# A nanobody against PqqD: reading an interface one mutation at a time

The target is PqqD (coenzyme PQQ synthesis protein D) from *Magnetospirillum gryphiswaldense*, a small protein that takes part in making the redox cofactor PQQ. The binder is a nanobody, a single antibody domain that reaches its target mainly through three loops, CDR1, CDR2 and CDR3. Nothing here has been measured at the bench: the structures and the outcomes alike are computed.

Residues are numbered sequentially along each chain.

Target sequence: MPTVTPHSIVDQATGPLAVEVSGEVVLMSLERGHYYGLDDIGSHIWSQVAQPVRVADLVARLAADYDGDPAVIESDVLDLLNRLLDHGLLELRTPPPAG

Starting nanobody: QVQLVESGGGLVQAGGSLRLSCAASGRTDSIIIMGWFRQAPGKERDIVAAIILSDGRTYYADSVKGRFTISRDNAKNTVYLQMNSLKPEDTAVYYCNALLYERGKGLVEPSWGQGTQVTVSS

Folding the sequences together gives this model.
Amino acid sequence: MPTVTPHSIVDQATGPLAVEVSGEVVLMSLERGHYYGLDDIGSHIWSQVAQPVRVADLVARLAADYDGDPAVIESDVLDLLNRLLDHGLLELRTPPPAG
Amino acid sequence: QVQLVESGGGLVQAGGSLRLSCAASGRTDSIIIMGWFRQAPGKERDIVAAIILSDGRTYYADSVKGRFTISRDNAKNTVYLQMNSLKPEDTAVYYCNALLYERGKGLVEPSWGQGTQVTVSS
């Protein structure tokens, strides 16, 4: 089963609609008949994966932006990204070859 | 926690109208969006309509546009679904739901009511 790890490259899935509500995002999958809310942190993470990004790089950015334990930030980010993947809201890309 | 109670379902002839109500109680000040979904026998649950409580923006499935209207009361604790020009294919259990703001959860799913049956006879 595919899972998101710190080495993964991820971005937003193209099918769901994103609607901003009072600065926070609601994700709507009209073909699946579901919608989900993202809180302020989840909405920020969502904006950072509008283009493909390596999860480890995303975590490093968030650790620099927020006053928190980097290990806790990584765990929370991975949990959110895996839930987004499970709901078809995120895509998992093949990492590019190392240079 | 929020509790959602639907009412207003029933049997109606094709071409008729019904108005569904969904009353929310509990932590209603945290609700950001309320919606109506429906599930016909043997089918997946589909979105029908949704309303953003802060500003009144609305969203509709293509199959109900022009026939159904979602609205809210002044207190924002009750939403309605006015269903006009009903067709047999609108027959389903209609569920109300609500998304609540929950800081620290990242991603949240809606809370659901128990549903109300709408049957449209030909």

## The site

The modelled site is mostly strand, flanked by helix. Much of it is greasy: target Val19, Val21, Val26, Met28, Leu30, Leu38 and Leu80, with the broad rings of Tyr35 and Tyr36. Charge sits around it, acidic at Glu24, Asp39 and Asp40 and basic at Arg83.

In the starting design, CDR1 and CDR2 lay isoleucines on the greasy strands, and the side chain of binder Arg57 hydrogen-bonds to the backbone of target Glu20. CDR3 does the most. Its backbone pairs with that of target Gly37 and Asp39, while Asn97, Leu99, Tyr101 and Leu107 reach out with their side chains.

Each mutation below is made on the running best, the highest-ranked design so far.

## N97V

Can valine replace Asn97 in CDR3? With N97V the design ranks lower, and the starting design remains the running best. Asn97 touches target Tyr35 and hydrogen-bonds to it. The model finds no reliable placement for Val97, so the new contacts cannot be read. Valine's side chain cannot hydrogen-bond, which may be part of the cost.

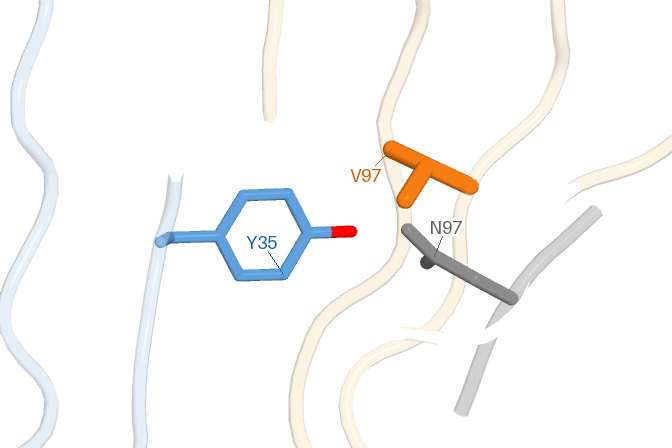
N97V in close-up with target Tyr35; the old side chain is gray, the new one orange and the target residue blue. Each close-up shows one of several predicted models, with close polar atoms joined by dashes; some don't hold up in repeat predictions, and the text doesn't count them.

## L99K

What if Leu99, further along CDR3, becomes lysine? L99K makes the modelled interface deteriorate, and the running best is unchanged. Leu99 lies against target Val26, Tyr35, Tyr36 and Gly37. No trustworthy pose emerges for Lys99, but a positive charge is probably a poor match for such a largely greasy patch.

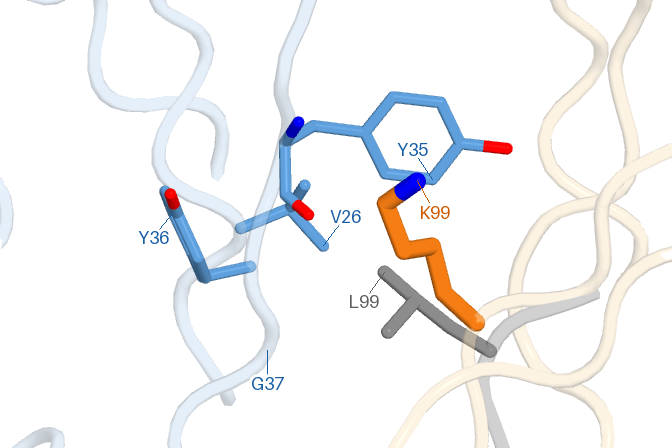
L99K laid onto the earlier design's pose, with target Val26, Tyr35, Tyr36 and Gly37.

## Y101K

And if Tyr101, close to target Glu24, becomes lysine? The design with Y101K ranks higher and becomes the running best. Tyr101 both touches Glu24 and hydrogen-bonds to it. Lys101 keeps the contact without a listed hydrogen bond. The likely benefit is charge: a positive side chain now sits beside an acidic one.

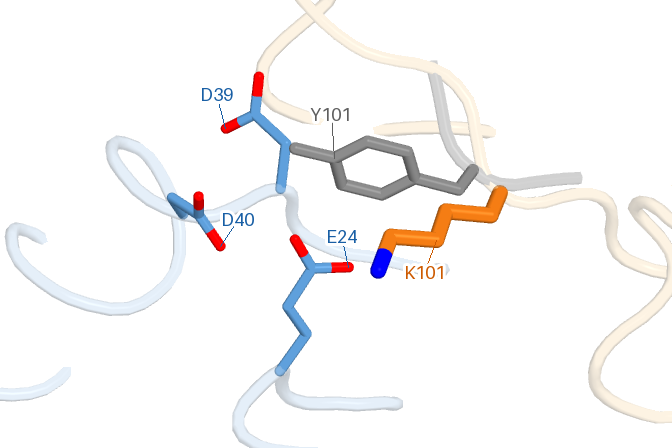
Y101K in close-up with target Glu24, Asp39 and Asp40.

## L99Y

Would an aromatic ring serve better than leucine at position 99? L99Y ranks lower, so Leu99 stays. Tyr99 still touches target Val26, Tyr35 and Gly37 but leaves Tyr36. Around it, binder Ile47 gives up Tyr35 and Gly33 for Leu30, and Gly104 loses its backbone hydrogen bond to Asp39. The bulkier ring seems to disturb its neighbours, a plausible reason for the drop.

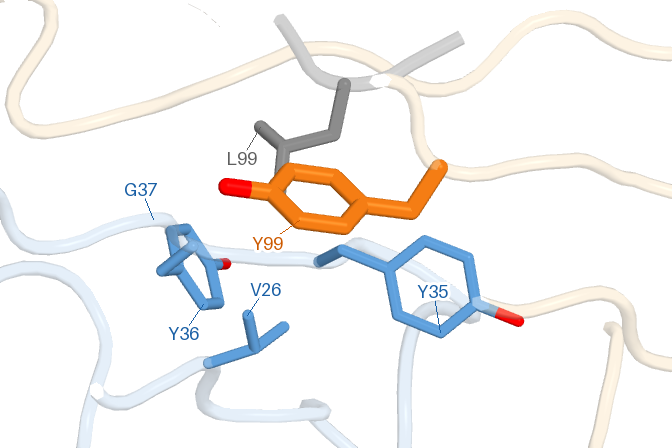
L99Y in close-up with target Val26, Tyr35, Tyr36 and Gly37.

## G35R + Y59W

What happens when two positions grow at once, Gly35 in CDR1 to arginine and Tyr59 in CDR2 to tryptophan? The modelled interface deteriorates badly, and neither mutation is kept. Before the change, Gly35 offers a backbone hydrogen bond to target Tyr35, and Tyr59 rests on Val19 and Met28. Neither new residue has a dependable pose. Added bulk may be hard to fit here, but the pair cannot show which mutation does the harm.

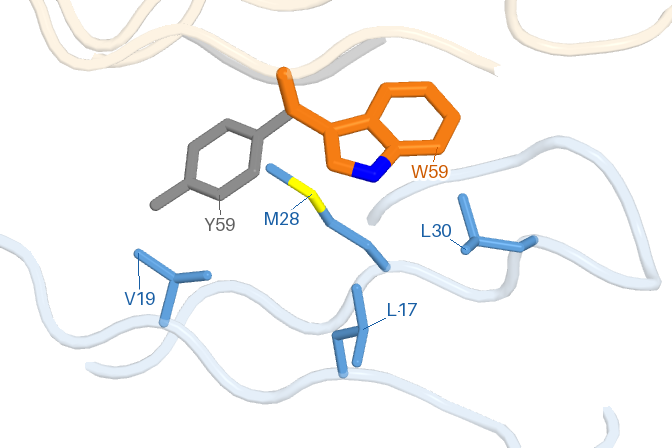
Y59W laid onto the earlier design's pose, with target Leu17, Val19, Met28 and Leu30.

## G106V

Does Gly106 in CDR3 tolerate a side chain? With G106V the ranking is about level, and the running best keeps its glycine. Val106 preserves the backbone pairing with target Asp39 and adds side-chain contact with Asp39 and Leu80. In exchange, backbone hydrogen bonds from binder Gly104 to Asp39 and from Lys105 to Arg83 disappear. Gains and losses may simply cancel.

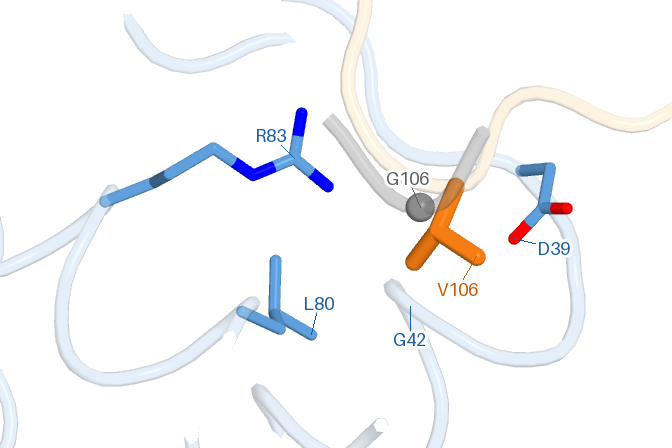
G106V in close-up with target Asp39, Gly42, Leu80 and Arg83.

## I33F + K101I

Can more greasy surface help, with Ile33 in CDR1 turned to phenylalanine and Lys101 to isoleucine? This design ranks lower, and both mutations are dropped. It does gain contacts: Phe33 adds target Val26 and Met28 to Tyr35, and Ile101 adds Gly37, Leu38 and Asp39 to Glu24. But binder Gly35 loses its backbone hydrogen bond to Tyr35, and Ile47 lets go of the same residue. Losing the positive charge beside Glu24 may also count, though the two mutations are not separated.

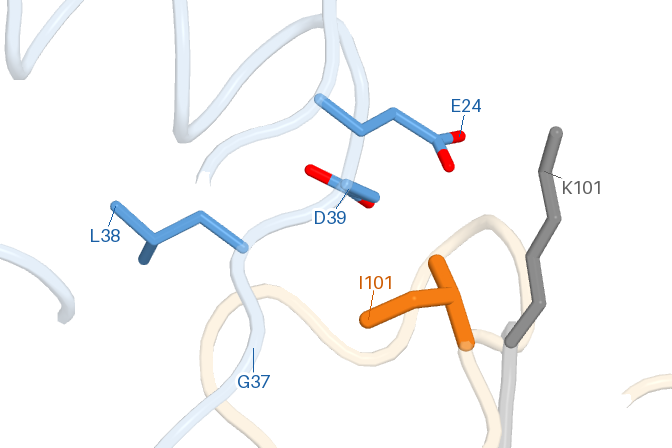
K101I in close-up with target Glu24, Gly37, Leu38 and Asp39.

## N97Y

If valine does not suit position 97, would tyrosine, which is polar as well as large? N97Y ranks far lower, and Asn97 stays. Tyr97 still touches target Tyr35, but the hydrogen bond is gone. Binder Ile33 and Gly35 also lose their contacts with Tyr35, and Lys105 loses its backbone hydrogen bond to Arg83. The large ring probably crowds a spot that suits a small polar side chain.

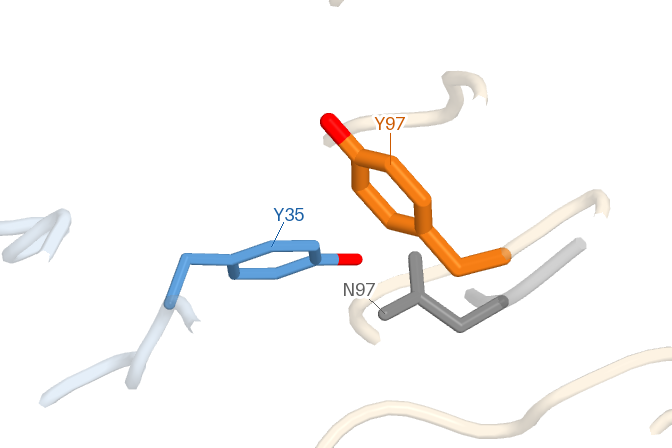
N97Y in close-up with target Tyr35.

## K105Q

Does the charge on Lys105 in CDR3 matter? Apparently little: K105Q leaves the ranking roughly where it was, and lysine is retained. Lys105 meets target Arg83 through a backbone hydrogen bond. Gln105 keeps that bond and adds another from its backbone to Asp39. Since the backbone makes these contacts, a modest response to a new side chain is reasonable.

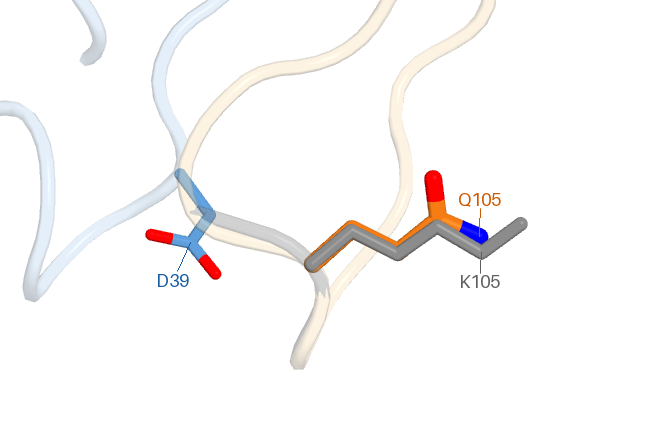
K105Q in close-up with target Asp39.

## V108F

What does a larger side chain do at Val108, where CDR3 pairs with the target's strand? V108F improves the modelled interface and is carried forward with Lys101. Val108 pairs backbone to backbone with target Gly37 and touches it. Phe108 keeps both and extends to Leu38 and Asp39. The wider greasy contact, won without losing the pairing, is a likely reason for the gain.

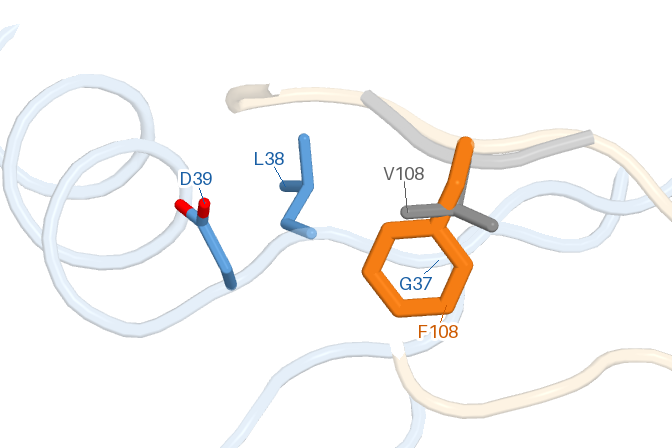
V108F in close-up with target Gly37, Leu38 and Asp39.

## G106D + P110E

Could acidic residues at Gly106 and Pro110, both in CDR3, find partners on the target? The design ranks lower, and the running best stands. Partners do appear: Asp106 forms a salt bridge with target Arg83, and Glu110 hydrogen-bonds to His34 and to the backbone of Tyr35. Yet the hydrogen bonds to Tyr35 from binder Asn97 and Gly35 are lost, as is Gly104's to Asp39. The new polar contacts may not repay those losses, and the blame cannot be divided between the two mutations.

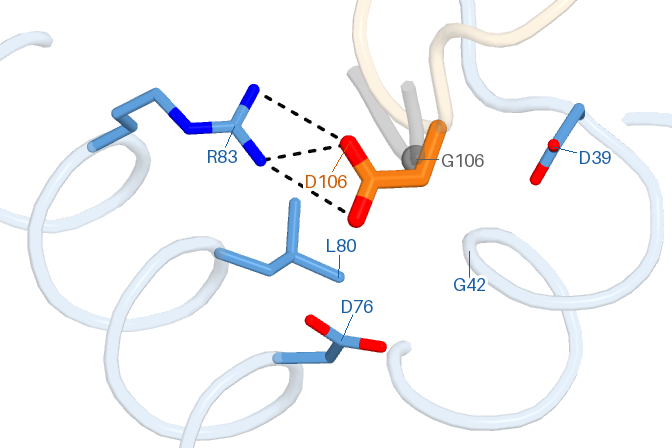
G106D in close-up with target Asp39, Gly42, Asp76, Leu80 and Arg83.

## I33E

What if Ile33 in CDR1 becomes glutamate? I33E makes the modelled interface deteriorate sharply, and isoleucine remains. Glu33 touches target Tyr35 just as Ile33 does, so the contact list alone does not explain the fall. The likely problem is a negative charge placed against an aromatic ring with no listed partner to balance it.

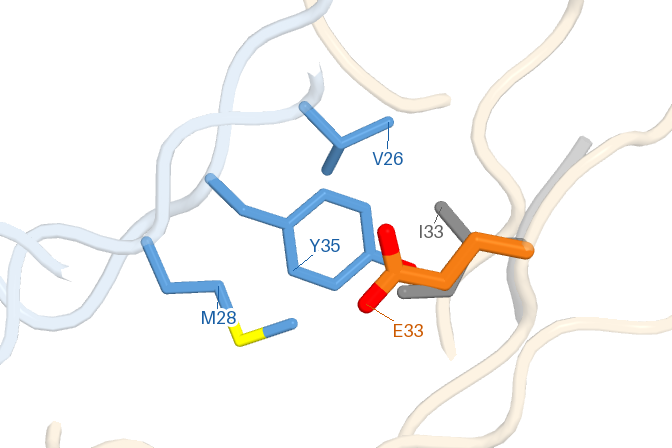
I33E in close-up with target Val26, Met28 and Tyr35.

## S54M

Can a long, greasy side chain at Ser54 in CDR2 find something to hold? S54M brings no real change, and serine is kept. Ser54 only grazes target Val21, and Met54 only grazes Ser22. With so little contact either way, a flat result is unsurprising.

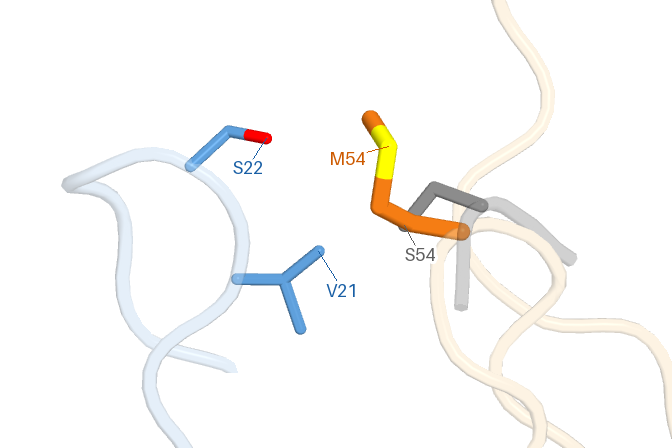
S54M in close-up with target Val21 and Ser22.

## G106A

Does the smallest possible side chain at position 106 behave differently from valine? G106A also ranks about level, and glycine stays for now. Ala106 keeps the backbone pairing with target Asp39 and gains contact with Leu80, while binder Gly104 loses its backbone hydrogen bond to Asp39. As with valine, a small gain and a small loss may offset each other.

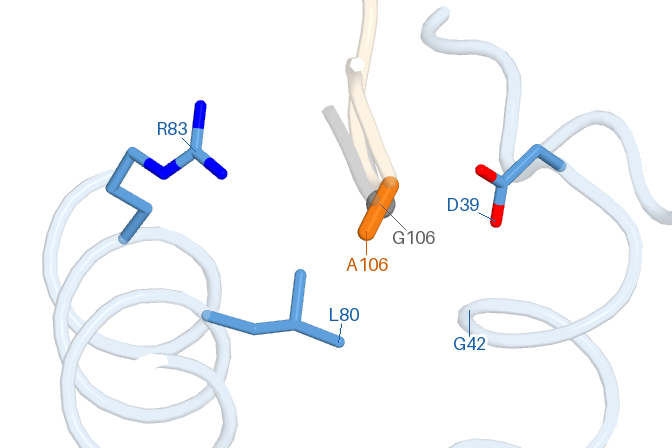
G106A in close-up with target Asp39, Gly42, Leu80 and Arg83.

## K105R + L107Y

How does CDR3 take arginine at Lys105 together with tyrosine at Leu107? The design ranks lower, and both original residues are kept. Lys105 loses its backbone hydrogen bonds to target Asp39 and Arg83 on becoming arginine, which only brushes Asp39. Tyr107 touches Tyr36, Leu80 and Arg83 but gives up Leu38 and its own backbone hydrogen bond to Arg83. The lost backbone bonds are a plausible cause, though the mutations were not tested apart.

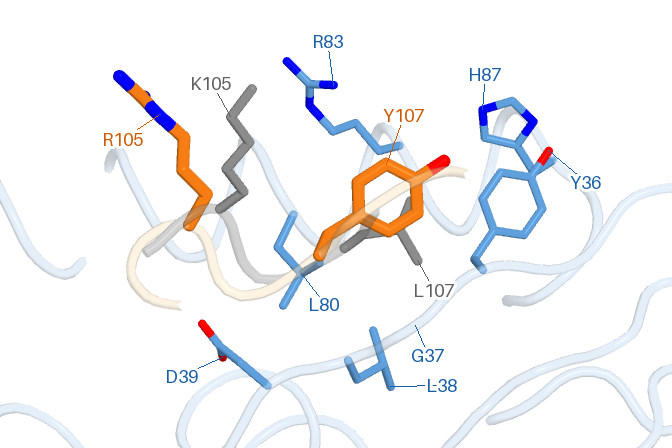
K105R and L107Y in close-up with target Tyr36, Gly37, Leu38, Asp39, Leu80, Arg83 and His87.

## Y59I + G106V

What if Tyr59 in CDR2 shrinks to isoleucine while Gly106 becomes valine again, now alongside Phe108? The design ranks higher, and both mutations join the running best. Ile59 keeps target Met28 but drops Leu17 and Val19. Val106 holds its backbone pairing with Asp39 and adds side-chain contact there and with Leu80. Elsewhere, binder Gly35 and Ile47 lose contacts with Tyr35, and Leu99 loses Tyr36. These contacts do not clearly account for the improvement. G106V alone was neutral in an earlier background, which hints at Y59I or at the combination without proving either.

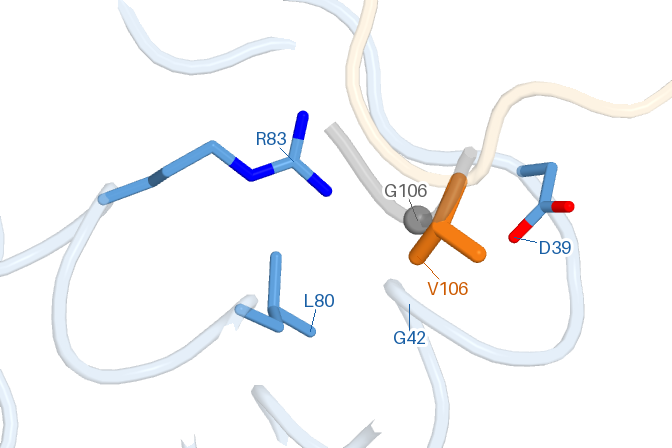
G106V in close-up with target Asp39, Gly42, Leu80 and Arg83.

## L99A

How much of Leu99 is needed? L99A ranks far lower, so leucine stays. Leu99 touches target Val26 and Tyr35, and Ala99 reaches only Tyr35. The backbone pairings of binder Val106 with Asp39 and Phe108 with Gly37 also vanish. Alanine is probably too small to fill the space, and the rest of CDR3 shifts its contacts too.

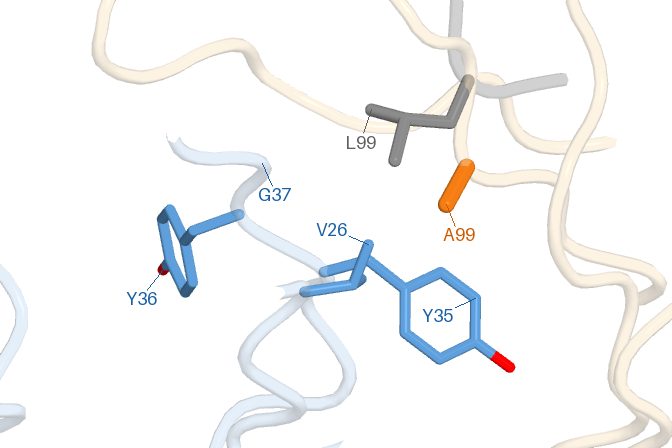
L99A in close-up with target Val26, Tyr35, Tyr36 and Gly37.

## D29S

Does removing the negative charge of Asp29 in CDR1 matter? D29S ranks about the same, and the running best keeps its aspartate. Neither Asp29 nor Ser29 has a steady contact with the target, which fits the lack of response.

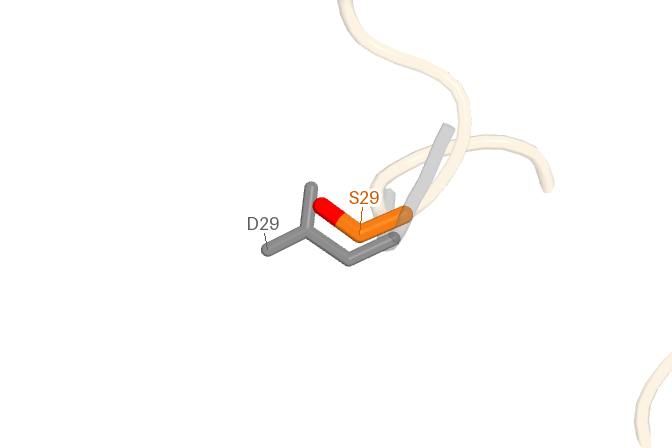
D29S in close-up; no target residue is close enough to be drawn.

## The best design

The overall best carries Y101K, V108F, Y59I and G106V, and ranks far higher than the starting design. In its predicted complex, Lys101 forms a salt bridge with target Glu24.

Best nanobody: QVQLVESGGGLVQAGGSLRLSCAASGRTDSIIIMGWFRQAPGKERDIVAAIILSDGRTIYADSVKGRFTISRDNAKNTVYLQMNSLKPEDTAVYYCNALLKERGKVLFEPSWGQGTQVTVSS

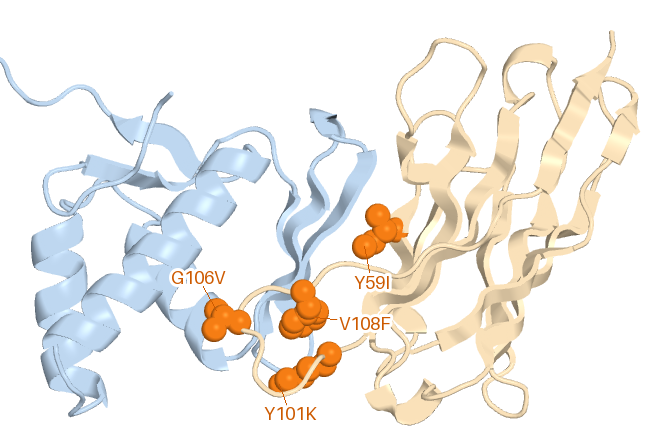
The whole final complex, with the target pale blue, the binder pale orange and the side chains that differ from the start shown as orange spheres.

## What this target wants from a binder

The predictions favor a CDR3 that pairs its backbone with target Gly37 and Asp39 and fills the greasy surface around them. Position 99 wants leucine: lysine, tyrosine and alanine all rank lower, so charge, extra bulk and too little bulk each look unwelcome. Position 108 rewards a large aromatic side chain, with phenylalanine ahead of valine. Leucine at 107 is the safer choice, though its tyrosine replacement was tried only together with K105R.

Polar groups pay where they have a partner. Asn97 suits target Tyr35, and neither valine nor tyrosine replaces it well. A positive side chain at 101 suits Glu24; isoleucine there ranked lower, but only alongside I33F.

In CDR1, position 33 favors isoleucine and strongly disfavors glutamate, while the case against phenylalanine is clouded by its partner mutation. In CDR2, isoleucine at 59 is promising but was never tested without G106V. Tryptophan at 59 and arginine at 35 failed together, so bulk at either calls for caution.

Some positions are forgiving. Position 106 accepts glycine, alanine or valine, while aspartate there ranked lower in company with P110E. Lys105 can become glutamine, and Ser54 and Asp29 hardly matter to the ranking. Contacts never put to the test, such as Arg57 with the backbone of target Glu20, are best left alone until they are.

The broad advice the predictions favor is to match greasy with greasy, set positive charge against the acidic Glu24, and protect the CDR3 backbone pairing. New contacts won at the expense of that pairing, or of the hydrogen bonds to target Tyr35, often fail to pay for themselves.